Researcher: Which surface of this BrnT family toxin, from Pseudomonadota, does the minibinder cover?
Target: MKFEWDEDKSVRNARKRGLPFEFAVPMFDGPCLEVSDDRQDYGETRIKALGVVSGRVLVCVYTWRGGNRRIISLRKANRKEADEYDRTFPG
Starting binder: MLLKELERMLKNFEEIEKSGDYDFPIVLLYFVNFLKRIDSNISSEIVELYKKVKSSSLSSDEAIEFYRELKEKLKELIEEEKKKEKQ

Structure prediction before any mutation:
Amino acid sequence: MKFEWDEDKSVRNARKRGLPFEFAVPMFDGPCLEVSDDRQDYGETRIKALGVVSGRVLVCVYTWRGGNRRIISLRKANRKEADEYDRTFPG
Amino acid sequence: MLLKELERMLKNFEEIEKSGDYDFPIVLLYFVNFLKRIDSNISSEIVELYKKVKSSSLSSDEAIEFYRELKEKLKELIEEEKKKEKQ
């Protein structure tokens, strides 16, 4: 399983949010709550994934590119999202 | 290849510093996972440091010092790789 992303977007996200896209990679080693954004007009399915990195719930939007996850955005989960994750994966 | 990955990591640290909103445990985990691919002896020592940091609440001073140590170690690795590529 490999990842890819737009480097300029990752750099901007690091500056804006402190989260370069490569920080999402370990999120996918644990349980993820995934929801499709399947608006048919765009011709590609985007997946919103909630997962944990170092005790923090993150939200990663990605799409599949030939077996790779192409990361589109990354941010910290808000309170509602973190609560939803905890209800889905009680630990 | 390795040199490019190290330089990307240093650039990431520099950009994160500009954000003012970063999570030190996430940064440390990423660095540890990267170092495990390079050298298991180095990663073993850093993993023990990470466990110590994770098990206690970080003060602002402790977080700054660990971040500084990680950044300096990264610079050292970059210089070592540059020397290897010239040989």

Modeller: It covers the target's helical stretch from Glu7 to Phe23 and a neighbouring patch around Ser54 and Arg56, using its first two helices and their connecting loop. All structures and binding changes here are computed, without experimental confirmation. Each design is compared with the reference, the best so far.

Researcher: Is the binder improved by glutamate 15 to alanine, leucine 29 to methionine and tyrosine 30 to phenylalanine?

Modeller: It appears so, and this becomes the reference. In helix 1, Ala15 trades a salt bridge with target Arg15 for packing against it. In helix 2, Phe30 loses the hydrogen bond to target Glu22 but adds contact with Pro26, perhaps suiting a nonpolar patch. Met29 only grazes the target. No substitution can be credited alone.

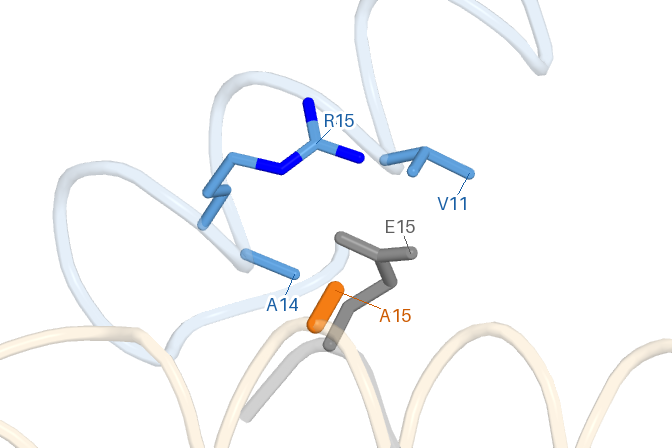
Glutamate 15 to alanine near target Val11, Ala14 and Arg15, with the old side chain gray, the new orange and target residues blue. Throughout, dashed lines are the polar contacts of just the one model drawn; some don't hold up in repeat predictions, and the text doesn't count them.

Researcher: Would you expect asparagine 12 to phenylalanine, serine 19 to asparagine and isoleucine 26 to valine to help?

Modeller: No, they should hinder engagement badly, and no reliable complex emerges. Phenylalanine may crowd target Pro20, where Asn12 sits, while valine may underfill the space by target Phe23. Ser19's contact with target Arg15 could also suffer.

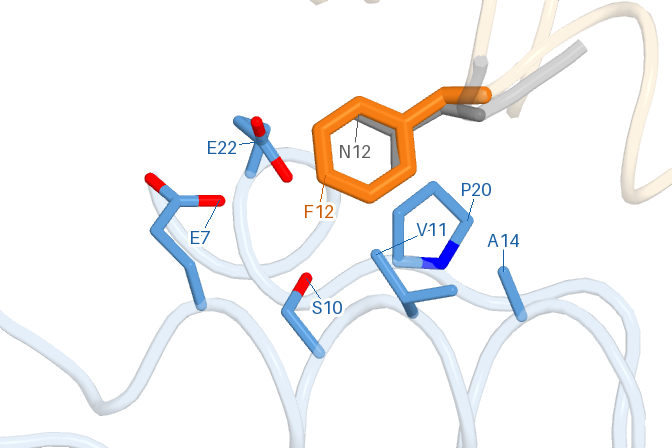
Asparagine 12 to phenylalanine near target Val11, Pro20 and Glu22.

Researcher: Do asparagine 12 to isoleucine, isoleucine 16 to leucine and phenylalanine 30 to leucine improve or worsen binding?

Modeller: They worsen predicted binding greatly, leaving the pose uncertain. The original residues cover target Pro20, Phe23 and their neighbours. All the replacements are hydrophobic, so shape may matter as much as greasiness.

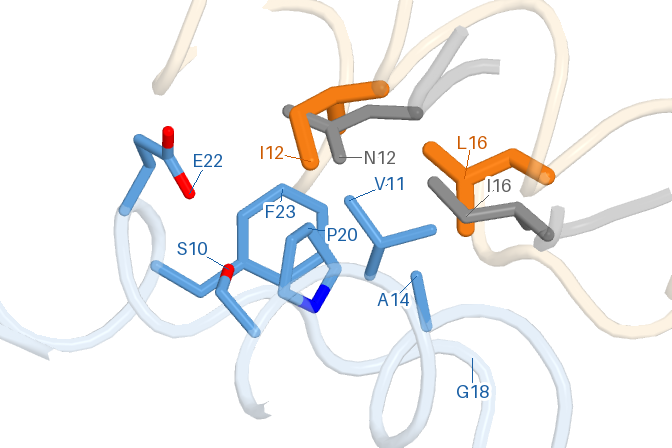
Asparagine 12 to isoleucine and isoleucine 16 to leucine near target Gly18, Pro20 and Phe23.

Researcher: Is the binder improved by asparagine 12 to serine and valine 32 to methionine?

Modeller: It appears not; predicted binding worsens. Ser12 still rests on target Pro20, and neither residue at binder position 32 holds a target contact. The contacts leave the decline unexplained.

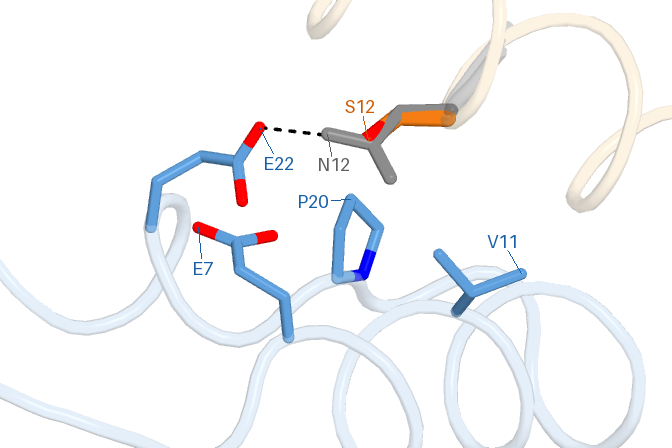
Asparagine 12 to serine near target Pro20 and Glu22.

Researcher: Should lysine 18 to glutamate, proline 25 to glutamate and methionine 29 to aspartate help engagement?

Modeller: Yes, they should, and all are kept. Glu18 replaces a like-charge encounter with a salt bridge to target Arg15. Where the old residues merely brush target Ser54, Glu25 pairs with target Arg56 and Asp29 hydrogen-bonds to Ser54. Acids plausibly complement this arginine-bearing surface, though their separate contributions are unknown.

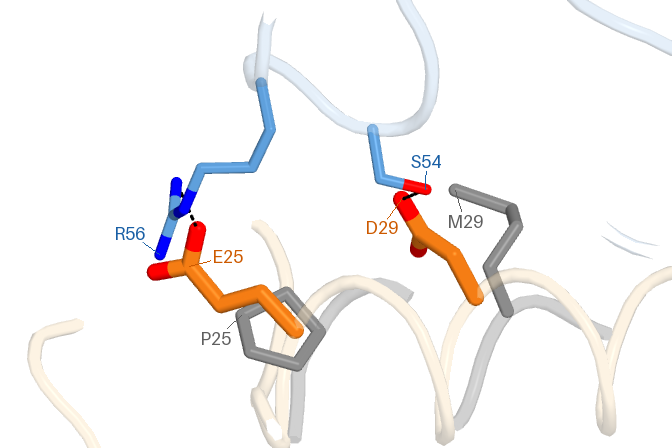
Methionine 29 to aspartate and proline 25 to glutamate beside target Ser54 and Arg56.

Researcher: Can you tell me how lysine 11 to leucine, glutamate 25 to serine and isoleucine 26 to methionine affect binding?

Modeller: They look neutral in the prediction, so the reference stays. Leu11 keeps the contact with target Val11. Ser25 loses the bridge to target Arg56, and binder Asp23 loses its bridge to target Lys76. Met26 leaves target Leu19 but reaches Val53, Ser54 and Leu58, so gains and losses may cancel.

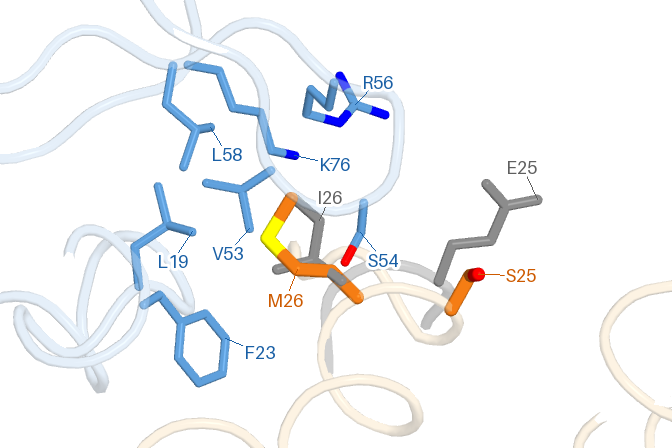
Isoleucine 26 to methionine and glutamate 25 to serine near target Phe23, Val53 and Arg56.

Researcher: Is the binder improved by lysine 11 to isoleucine alone?

Modeller: It appears not; predicted binding hardly changes. Both side chains lie against target Val11, suggesting that lysine's hydrocarbon stem already supplies enough packing.

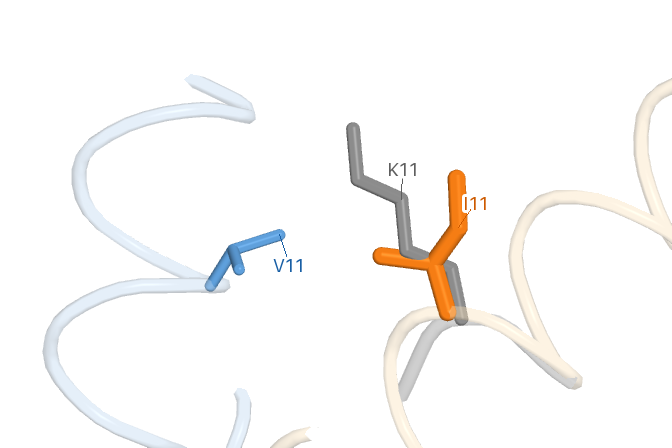
Lysine 11 to isoleucine beside target Val11.

Researcher: Would you expect lysine 11 to arginine, serine 19 to alanine and isoleucine 26 to leucine to help?

Modeller: No, modelled engagement seems unaffected. Arg11 adds a salt bridge to target Glu7, but in the loop Ala19 lacks serine's backbone hydrogen bond with target Arg15. Leu26 exchanges target Leu19, Phe23 and Arg56 for Val53. None is kept.

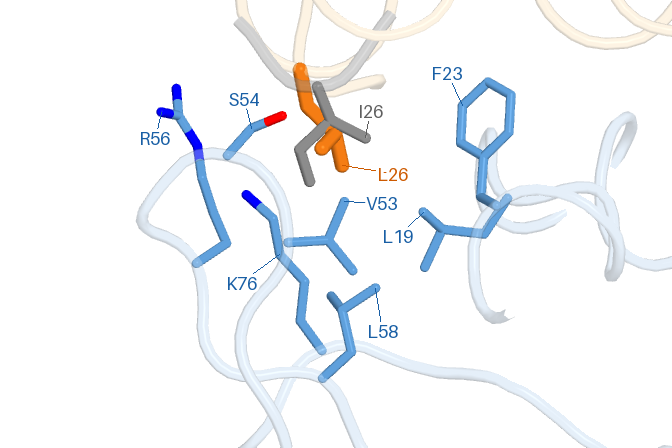
Isoleucine 26 to leucine near target Leu19, Phe23, Val53 and Arg56.

Researcher: Does phenylalanine 31 to tyrosine improve or worsen binding?

Modeller: It improves predicted binding and joins the reference. Phe31, in helix 2, has no lasting target contact, whereas Tyr31 leans on target Phe23. The gain belongs to this lone substitution, probably through fuller coverage of that ring; no hydrogen bond to the target appears.

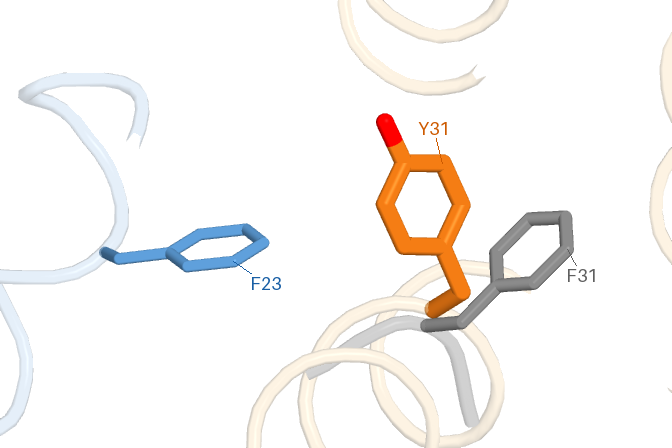
Phenylalanine 31 to tyrosine beside target Phe23.

Researcher: Is the binder improved by methionine 1 to serine and valine 53 to leucine?

Modeller: Computationally it appears so, and both carry forward. Neither binder position, at the N-terminus or in helix 3, holds a target contact before or after. Binder Phe30 regains target Pro26 and Ile26 loses target Ser54, but any effect is presumably indirect.

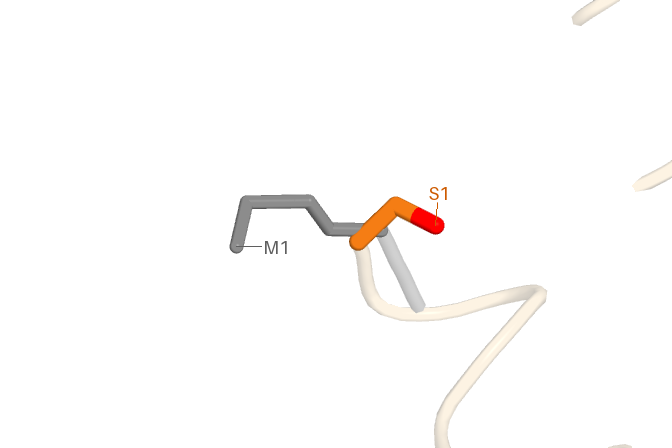
Methionine 1 to serine, with no target residue close enough to draw.

Researcher: Should isoleucine 16 to glutamate, aspartate 29 to threonine and phenylalanine 30 to leucine help engagement?

Modeller: No, they should hinder it severely, and the model finds no convincing placement. Glu16 would put a charge where isoleucine covers target Gly18, Pro20 and Phe23, a likely penalty. Asp29's hydrogen bond and Phe30's aromatic packing are also at stake.

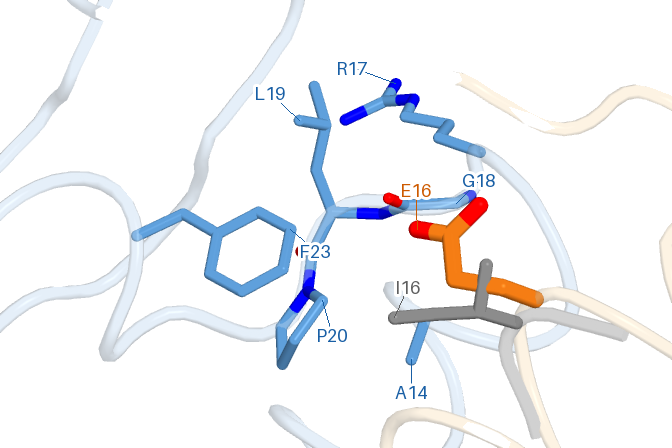
Isoleucine 16 to glutamate, overlaid on the earlier pose, near target Gly18, Pro20 and Phe23.

Researcher: Can you tell me whether asparagine 12 to serine, glycine 20 to proline and phenylalanine 24 to arginine improve or worsen binding?

Modeller: They improve it in the prediction, giving a new reference. Ser12 keeps target Pro20 and adds a hydrogen bond to Glu22. The binder's new proline grazes target Arg15 and Lys16 and may stiffen the loop, while position 24 still has no stable contact. Ser12 also features in an earlier, poorer design, so context or its companions may be responsible.

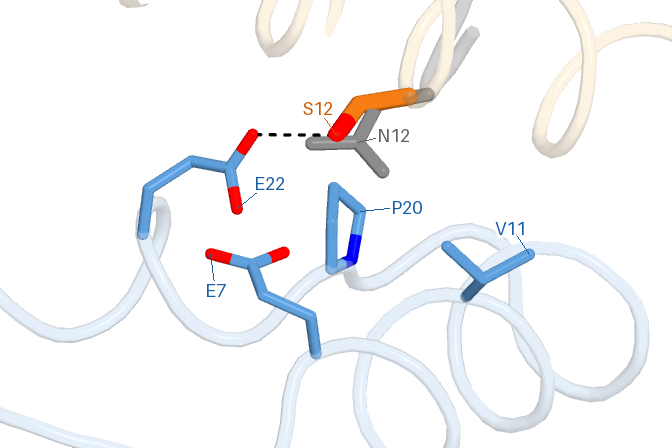
Asparagine 12 to serine near target Val11, Pro20 and Glu22.

Researcher: Is the binder improved by alanine 15 to proline, aspartate 29 to glutamate and phenylalanine 30 to isoleucine?

Modeller: It appears not; predicted binding worsens sharply, with no trustworthy pose. Proline may distort helix 1 where alanine meets target Ala14. Glutamate may overreach target Ser54, and isoleucine lacks the flat ring that covers target Phe23 and Pro26.

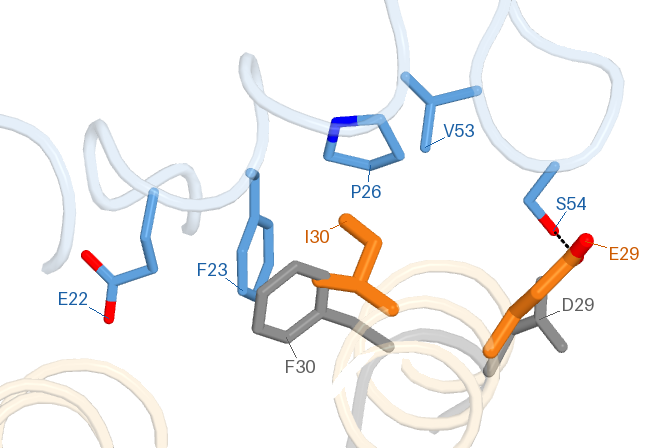
Phenylalanine 30 to isoleucine and aspartate 29 to glutamate near target Phe23, Pro26 and Ser54.

Researcher: Would you expect glutamate 18 to aspartate, valine 27 to glutamate and phenylalanine 30 to lysine to help?

Modeller: No, they should hinder engagement greatly, and the complex becomes uncertain. Val27 and Phe30 both press on target Phe23, where burying charges is probably costly. The shorter Asp18 might also struggle to reach target Arg15.

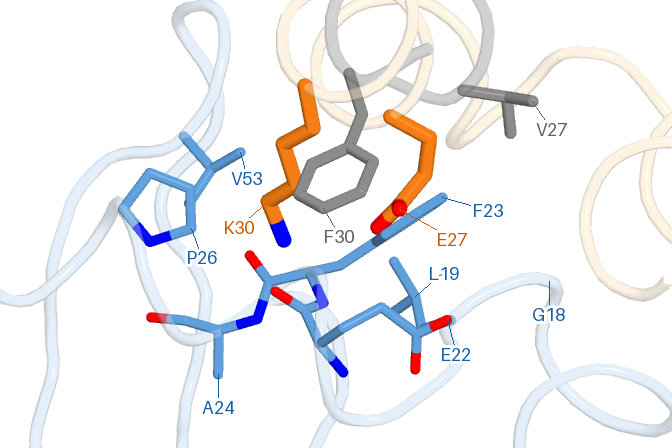
Phenylalanine 30 to lysine and valine 27 to glutamate, overlaid on the earlier pose, near target Glu22, Phe23 and Pro26.

Researcher: Do serine 19 to alanine and phenylalanine 66 to leucine improve or worsen binding?

Modeller: Neither; the prediction looks neutral, and the reference stands. Serine and alanine both only skim the target around Arg15, and binder position 66, in helix 4, makes no lasting contact either way.

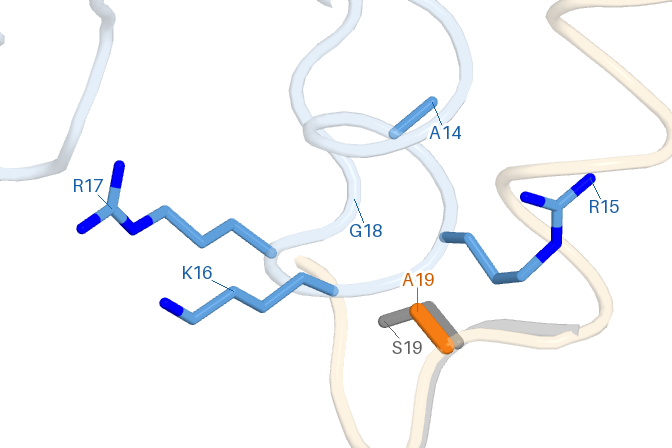
Serine 19 to alanine near target Ala14, Arg15 and Gly18.

Researcher: Is the binder improved by serine 19 to alanine, isoleucine 26 to leucine and valine 47 to isoleucine?

Modeller: It appears not; predicted binding stays about level. Ala19 settles against target Arg15. Leu26 keeps target Phe23 but swaps Leu19 and Arg56 for Val53, perhaps an even trade. Binder position 47, in helix 3, remains outside the interface.

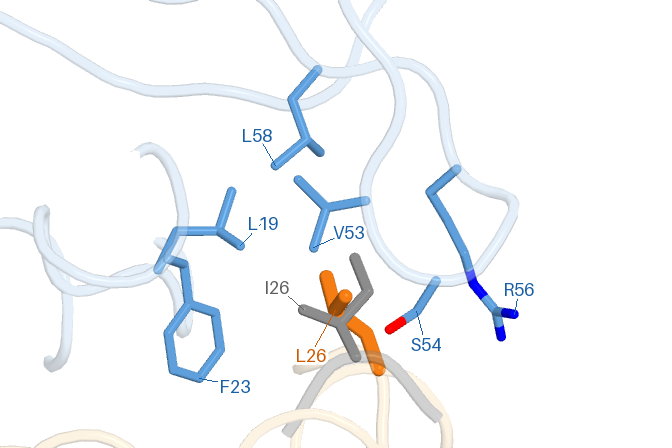
Isoleucine 26 to leucine near target Phe23, Val53 and Arg56.

Researcher: Which design is best overall?

Modeller: The one that introduces Ser12, Pro20 and Arg24, retaining the earlier accepted substitutions. It is predicted to bind far better than the start, with a confidently modelled interface.
Final binder: SLLKELERMLKSFEAIEESPDYDREIVLDFYVNFLKRIDSNISSEIVELYKKLKSSSLSSDEAIEFYRELKEKLKELIEEEKKKEKQ

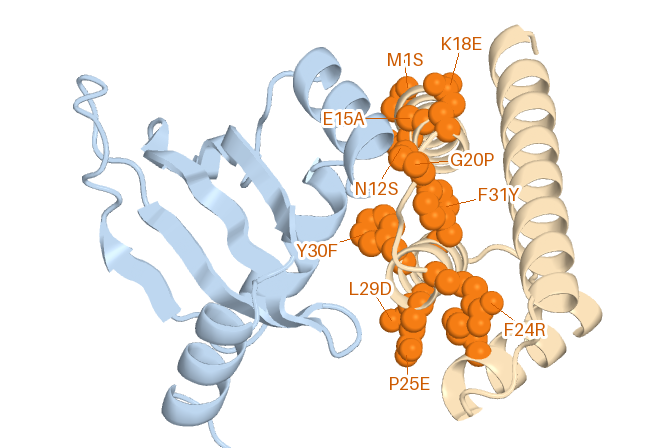
The final complex, with the target pale blue, the binder pale orange and side chains differing from the start as orange spheres.

Researcher: What does this target want from a binder?

Modeller: The predictions favor hydrophobic cover around target Phe23, supplied by binder Ile16, Ile26, Val27, Phe30 and Tyr31. Only Tyr31 has an individually isolated benefit. Around that core they favor acids: Glu18 facing target Arg15, Asp23 and Glu25 facing target Arg56, and Asp29 facing target Ser54. Binder Asp23 also pairs with target Lys76, while Arg8 and a small polar residue at position 12 meet target Glu22.

Binder position 11 tolerates several side chains that can lie against target Val11, position 19 accepts serine or alanine, and position 26 accommodates leucine or methionine. The predictions discourage charges at binder positions 16, 27 and 30, losing the aromatic ring at 30, large hydrophobes at 12 and proline at 15, although each warning comes from combined substitutions.